The binder covered a patch of the EthD domain-containing protein from Rhizorhabdus where a helical surface, dotted with acidic side chains, lies beside a strand carrying an exposed phenylalanine. All structures and binding outcomes described here were predicted from models of the two proteins together, and none was measured.

Target sequence: MAYKMVTLLRKRDDLSLEQFRRDYEGRHALLGRRVLQGRAIRYERRYIEPFAPDATGSADHHVLLEVWYADKAACEGAMAWLTSDAVAQEIAEDEELIFDRSATRFYVVADEIETPGIADPA

Starting binder, an 88-residue minibinder: SAAEELEEQKRKAILLVRLLNLFFKPSPRKRALRKRVEARVEAAAEGGEFYDLEADPDYQRLLSELSPADLENYRSMYRHFYGDDEDR

Computed backbone of the complex, before any changes:
Amino acid sequence: MAYKMVTLLRKRDDLSLEQFRRDYEGRHALLGRRVLQGRAIRYERRYIEPFAPDATGSADHHVLLEVWYADKAACEGAMAWLTSDAVAQEIAEDEELIFDRSATRFYVVADEIETPGIADPA
Amino acid sequence: SAAEELEEQKRKAILLVRLLNLFFKPSPRKRALRKRVEARVEAAAEGGEFYDLEADPDYQRLLSELSPADLENYRSMYRHFYGDDEDR
Repeated sequence: MAYKMVTLLRKRDDLSLEQFRRDYEGRHALLGRRVLQGRAIRYERRYIEPFAPDATGSADHHVLLEVWYADKAACEGAMAWLTSDAVAQEIAEDEELIFDRSATRFYVVADEIETPGIADPA
Repeated sequence: SAAEELEEQKRKAILLVRLLNLFFKPSPRKRALRKRVEARVEAAAEGGEFYDLEADPDYQRLLSELSPADLENYRSMYRHFYGDDEDR
């Protein structure tokens, strides 16, 4: 059974959405691929927007990051690698270029419940 | 076995200390604090003893520097990697 982490990420206030997307996909995601290669089984960024705009136009988070691992042990091993002396400073420094890291929130997907046939006609 | 349990506890304690990197800007001071805690965990394991991470003053100092929201998120991650201790 796949073991999934979800991370909510907020762009820096001084970046436009266009610049943030360009920097994330053109640089940070390449770093992410390099450090997760062979450790994760799937690595995806979902760019999200508030469904109803507020008066300020601001959003709490701009990306829902999803990373899948083969199992809990693979996730633990990947987290140990990502936080190791070998890579942790490079990751943190690159994140400071595009994210407001004070807003980052980490989750493990505790359960996933499917509804079979929901797409079928009534 | 006792040796396997000691090694597992050591690995989990080291990971917990390192996970604090996710919540802080790079800092030589915080890195020094983390490295001291890690060294104590390693030394205890070499001596055949489990290390009481929660009693470590440098670890407690680092926890005190987390915002309430970050501390809550960190504790959630802690349960993920120490989950067997809390019976689900």

At the start, the binder's first helix laid L15, L19, L22 and F23 across target M79, A80, T83 and F106, and the following loop reached target A92, E96 and R101. Helix 2 paired with target D85, while helix 4 met the strand through N73, M77 and H80, and the helical surface through F81. Below, residues belong to the binder unless marked as the target's.

## Mutant 1

R61E+N73Q ranked about level with the starting design and was not kept. N73 had hydrogen-bonded to the backbone of target F106, and the longer glutamine also reached the backbone of target T104. However, D70 lost its salt bridge to target R105, possibly cancelling that gain. Position 61, on helix 3, lay outside the interface.

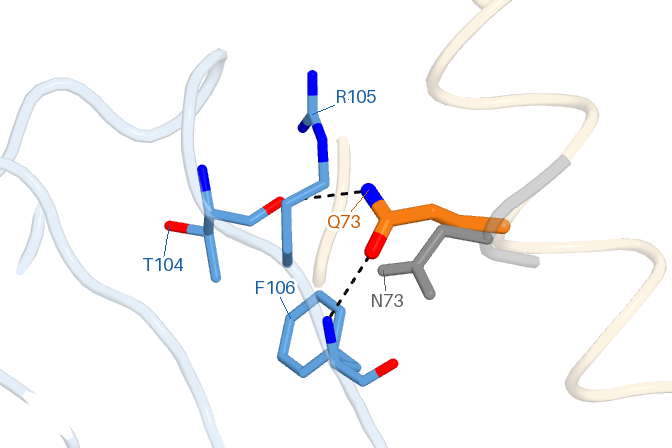
N73Q beside target T104, R105 and F106, with the old side chain in gray, the new one in orange and target residues in blue. The close-ups each come from a single predicted structure, whose polar contacts are dashed; the text follows the consensus of the predictions, so the two can differ.

## Mutant 2

N21S+E38R+A69D+N73Q ranked better and became the best design so far. R38 formed a salt bridge with target D85, taking over from R31 and K35, and D69 paired with target R105. Q73 again bonded to the strand's backbone. S21 kept the backbone hydrogen bond to target R101 but gave up the bond to target T83. The new charge pairs may explain the gain, though neither was tested alone.

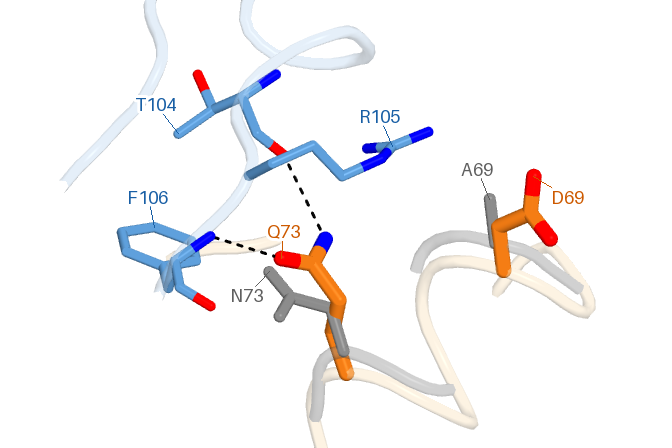
N73Q and A69D near target T104, R105 and F106.

## Mutant 3

With L22M+M77Y, predicted binding was far weaker. M22 retained the leucine's contacts and added target M79 and R101, but Y77 left target F106 for target M5. A rigid tyrosine may fit beside the target's phenylalanine less well than a flexible methionine, although L22M could also have contributed.

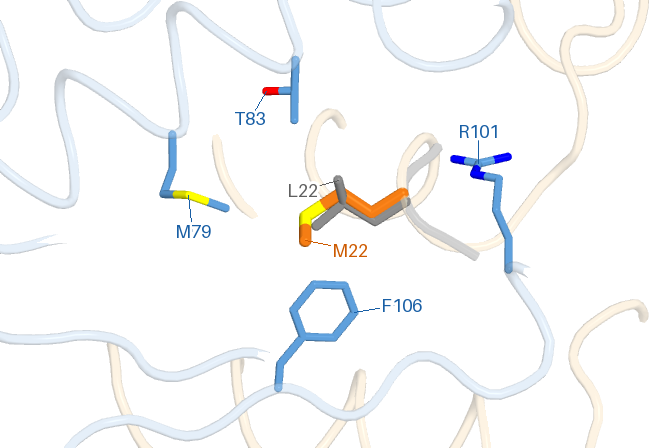
L22M among target M79, T83, R101 and F106.

## Mutant 4

L22V+K25R+D69S+F81M ranked worse. The shorter V22 no longer reached target T83, and neutral S69 lost the salt bridge to target R105. Where F81 had rested against target C75, E76 and M79, methionine touched only the glutamate. R25 gained a salt bridge to target E96, apparently too little to offset these losses.

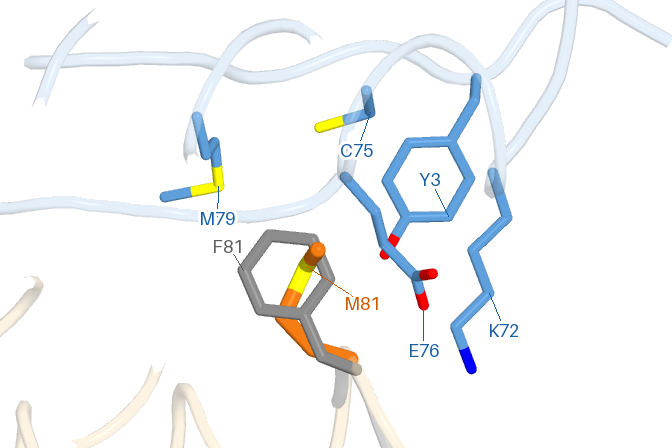
F81M with target K72, C75, E76 and M79.

## Mutant 5

L15M+L22A+F24N+K25R made predicted binding much weaker. Alanine at 22 gave up the leucine's packing against target T83 and F106, probably leaving a gap in the nonpolar center. M15 lost touch with target E76, and L19 with target M79. N24 preserved the backbone bond to target R101, and R25 again paired with target E96.

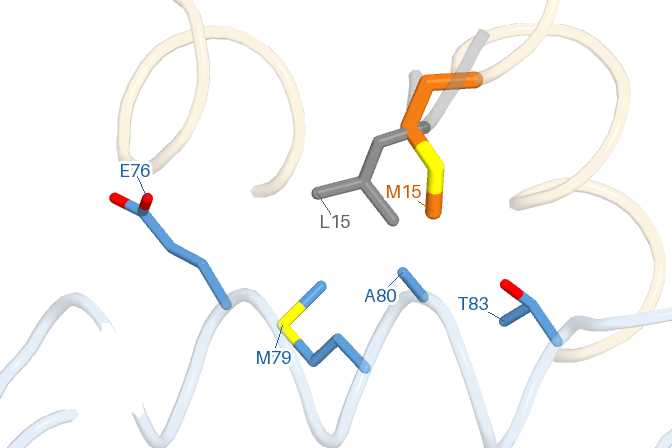
L15M facing target E76, M79, A80 and T83.

## Mutant 6

R18F+L19Y+F24L+Y82F ranked far worse, and the binder could not be placed reliably on the target. Previously R18 had lain against target T83 and S84, L19 had touched target M79, and Y82 had hydrogen-bonded to target E76. The new rings may have crowded helix 1, and phenylalanine lacks tyrosine's hydroxyl, but the cause remained uncertain.

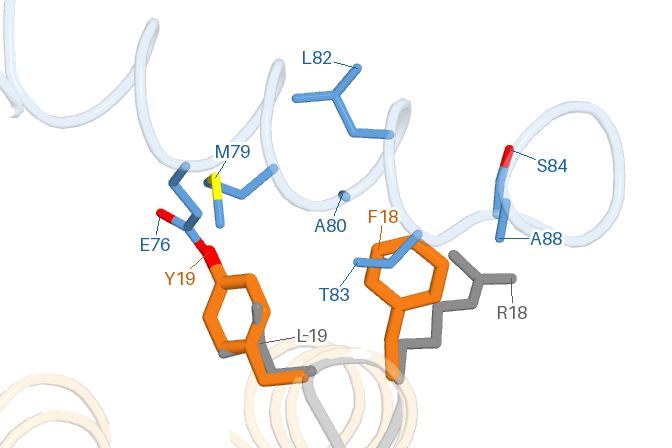
R18F and L19Y, laid onto the earlier design's pose, near target M79, A80, T83 and S84.

## Mutant 7

Predicted binding was far weaker for L15W+Q73W+M77F+F81D, which yielded no trustworthy complex. Tryptophan removed the Q73 amide that had bonded to the backbone of target T104 and F106. Aspartate put a negative charge where F81 had met target E76. Either could plausibly hurt, as could the added bulk at 15 and 77.

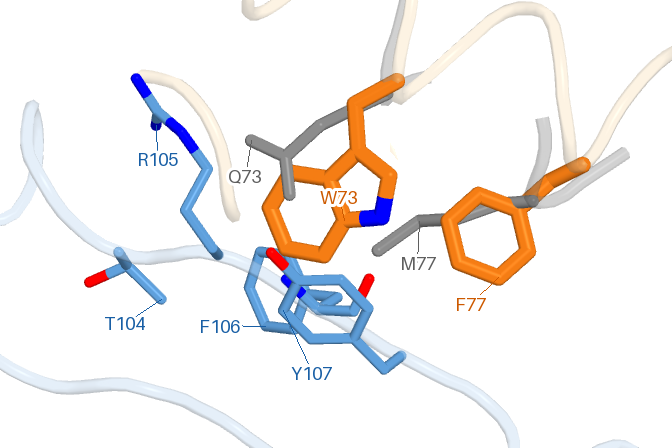
Q73W and M77F, superimposed on the earlier design's pose, along target T104, R105, F106 and Y107.

## Mutant 8

K25Q+M77R ranked much worse, with the binder's position left unresolved. M77 had rested on target F106, a nonpolar setting where arginine's charge would probably be costly to bury. Glutamine at 25 also removed a positive charge next to target E96.

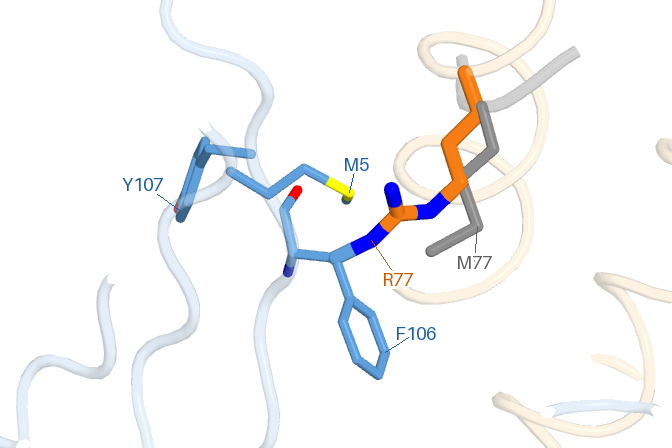
M77R with target M5, F106 and Y107.

## Mutant 9

For S21N+K25E+Q73L+Y82F, predicted binding was far weaker and no dependable arrangement emerged. Judging from the old contacts, E25 may have repelled target E96. Leucine at 73 could not supply the side-chain hydrogen bonds to the target strand, and F82 had no hydroxyl to offer target E76. S21N simply restored the starting residue.

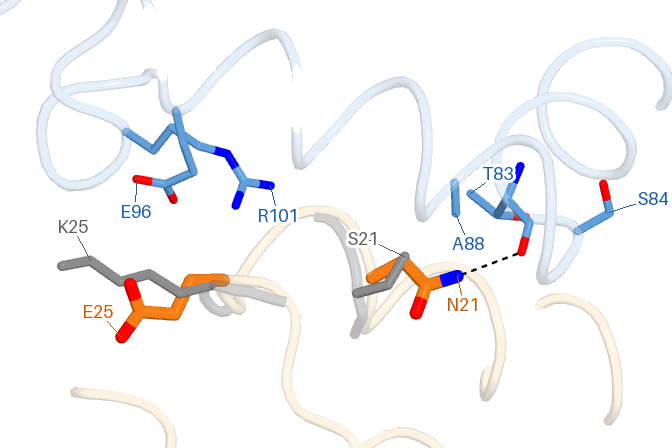
S21N and K25E near target T83, E96 and R101.

## Mutant 10

L15W+R18Y+R38T+M77F ranked far worse. W15 and Y18 touched the same target residues as their predecessors, and F77 added target M5 and M79 while staying on target F106. T38 lost the salt bridge to target D85, but K35 picked it up. These contacts did not explain so large a drop, though the bulky rings may have strained the fit.

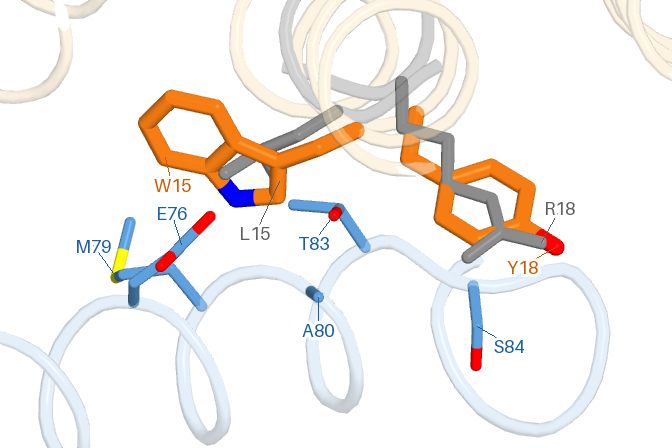
L15W and R18Y opposite target E76, A80, T83 and S84.

## Mutant 11

R18N+K30F gave stronger predicted binding, and both mutations were carried forward with those of mutant 2 as the best design so far. N18 stayed against target T83 but let go of target S84, while position 30 made no lasting contact before or after. Elsewhere, K25 went from packing against target E96 to a salt bridge with it, R31 met target Q89, and R34 bonded to the backbone of target T83. Either mutation may have helped the loop and helix 2 settle onto the target.

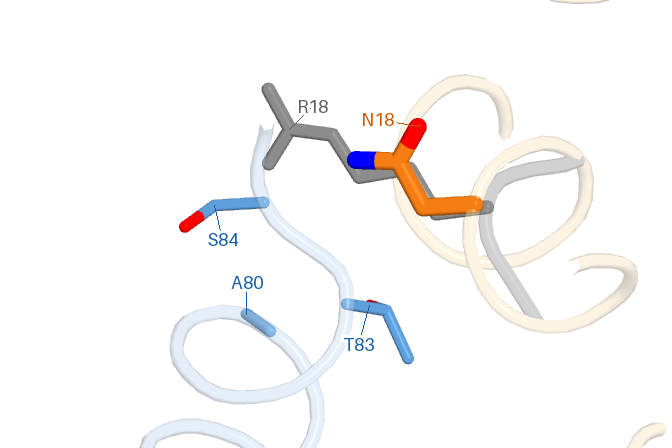
R18N beside target A80, T83 and S84.

## Mutant 12

A13V+R61E+E72A+Y82R ranked worse than mutant 11. Of these positions only 82 had touched the target, lying against its E76. Arginine lost that contact despite its complementary charge, suggesting that the tyrosine ring suited the spot better. P26 gained packing against target Q89.

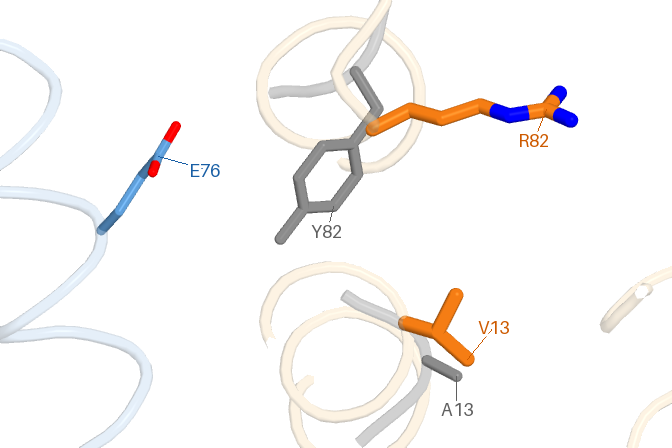
Y82R and A13V, shown with target E76.

## Mutant 13

N18R+K25R+L66M+M77F left predicted binding much weaker. R18 regained target S84 and bonded to the backbone of target A80, R25 kept the salt bridge to target E96, and F77 spread over target M5, M79 and F106. M66 stayed off the interface. Only the contact of P26 with target E93 disappeared, so the contacts offered little explanation, although M77F had also accompanied large drops in mutants 7 and 10.

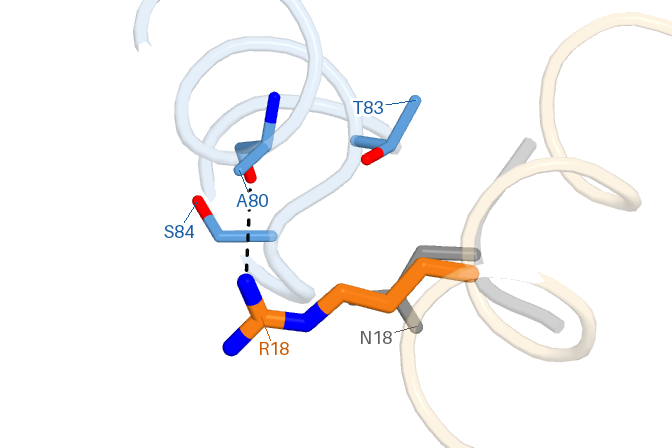
N18R next to target A80, T83 and S84.

## Mutant 14

Q9H+P26Q ranked worse. In the loop after helix 1, P26 had nestled against target A92 and E93, with a backbone hydrogen bond to target Q89. Glutamine touched target Q89 and A92 but lost that bond and target E93. The links from K25 to target E96 and from R34 to target T83 also went, although D70 paired with target R105. Position 9 made no contact, so losing proline's rigidity seemed the likelier cause.

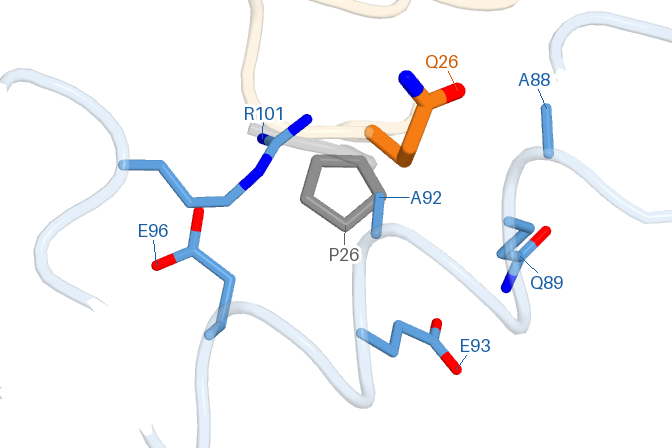
P26Q among target Q89, A92, E93 and E96.

## Mutant 15

Predicted binding was weaker with P26Q+E49Q. Position 49 lay off the interface, Q26 made the same contacts as in mutant 14, and K25 again lost its salt bridge to target E96. New bonds from R11 to target E76 and from the L22 backbone to target R101 apparently did not compensate.

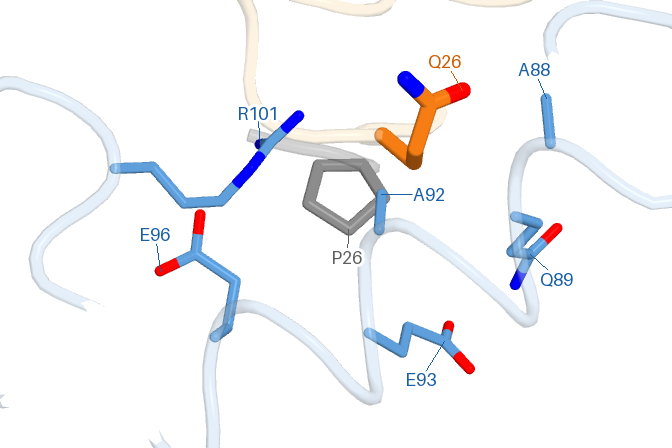
P26Q with target Q89, A92, E96 and R101.

## Mutant 16

V41I+E72A+R75L+Y82R ranked worse. As in mutant 12, R82 lost the tyrosine's contact with target E76, and the other mutated positions had no stable hold on the target. This pointed to Y82R, but both mutants also carried E72A, so an indirect effect of that mutation remained possible.

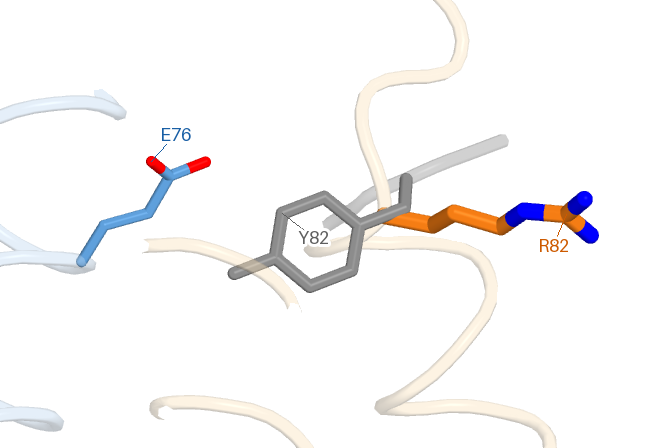
Y82R and target E76.

## Mutant 17

With A13E+P26Q, the design ranked far worse. Q26 only grazed target Q89, A92 and E93. K25 once more lost its salt bridge to target E96, and R31 lost a hydrogen bond to target Q89, consistent with a loosened loop. E13 made no lasting contact, so its part in the larger drop was unclear.

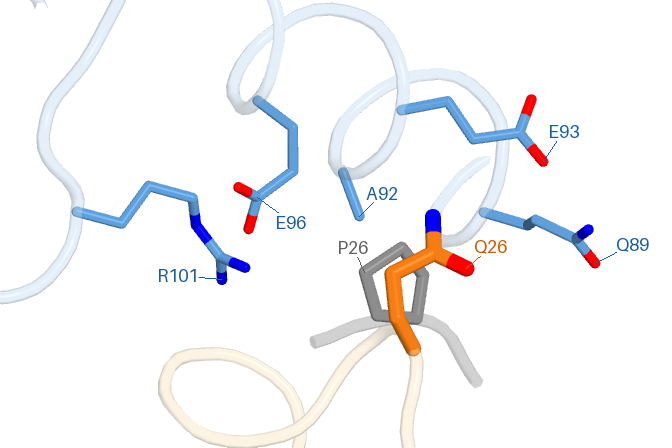
P26Q opposite target Q89, A92 and E93.

## Mutant 18

M77E+F81N gave far weaker predicted binding and no reliable placement of the binder. M77 had covered target F106, and F81 had lain against target C75 and E76. Replacing them with a charged and a small polar side chain probably stripped helix 4 of much of its hydrophobic grip.

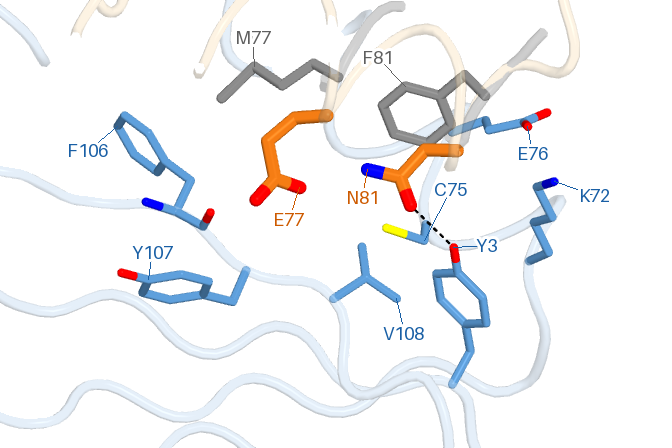
F81N and M77E with target C75, E76, F106 and V108.

## What the target wants from a binder

The best design overall was mutant 11, which carried R18N+N21S+K30F+E38R+A69D+N73Q and ranked far better than the start.

Final sequence: SAAEELEEQKRKAILLVNLLSLFFKPSPRFRALRKRVRARVEAAAEGGEFYDLEADPDYQRLLSELSPDDLEQYRSMYRHFYGDDEDR

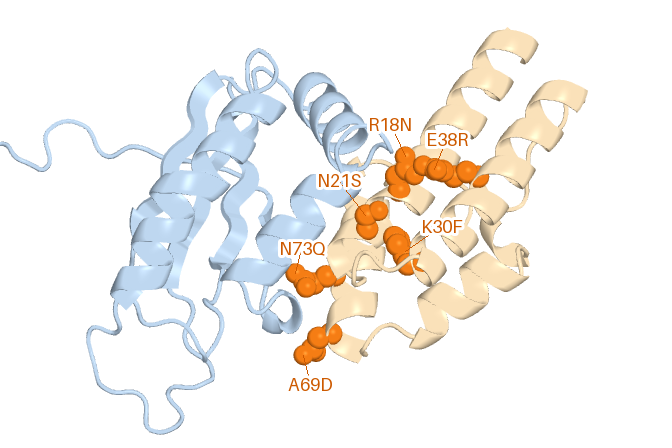
The final complex, with the target in pale blue, the binder in pale orange and side chains that differ from the start as orange spheres.

The predictions favored a nonpolar center, with L15, L19, L22, F23 and M77 covering target M79, A80, T83 and F106, and the rings of F81 and Y82 lying by target C75 and E76. Every mutant that replaced leucine at 22, methionine at 77, phenylalanine at 81 or tyrosine at 82 ranked lower, although each carried other mutations too.

Around that center, they favored complementary charges and backbone hydrogen bonds: lysine at 25 for target E96, arginines at 34 and 38 for target D85, an amide at 73 for the target strand, and the backbone at 21 and 24 for target R101. Proline at 26 appeared to hold the loop against the target helix, and the best design had a compact asparagine at 18, beside target T83.

The predictions argued against shrinking L22, adding large aromatic rings at 15, 18, 19 or 77, putting charges at 77, 81 or 82, removing the positive charge at 25, and exchanging P26 for glutamine. Touching more of the target did not by itself make predicted binding stronger.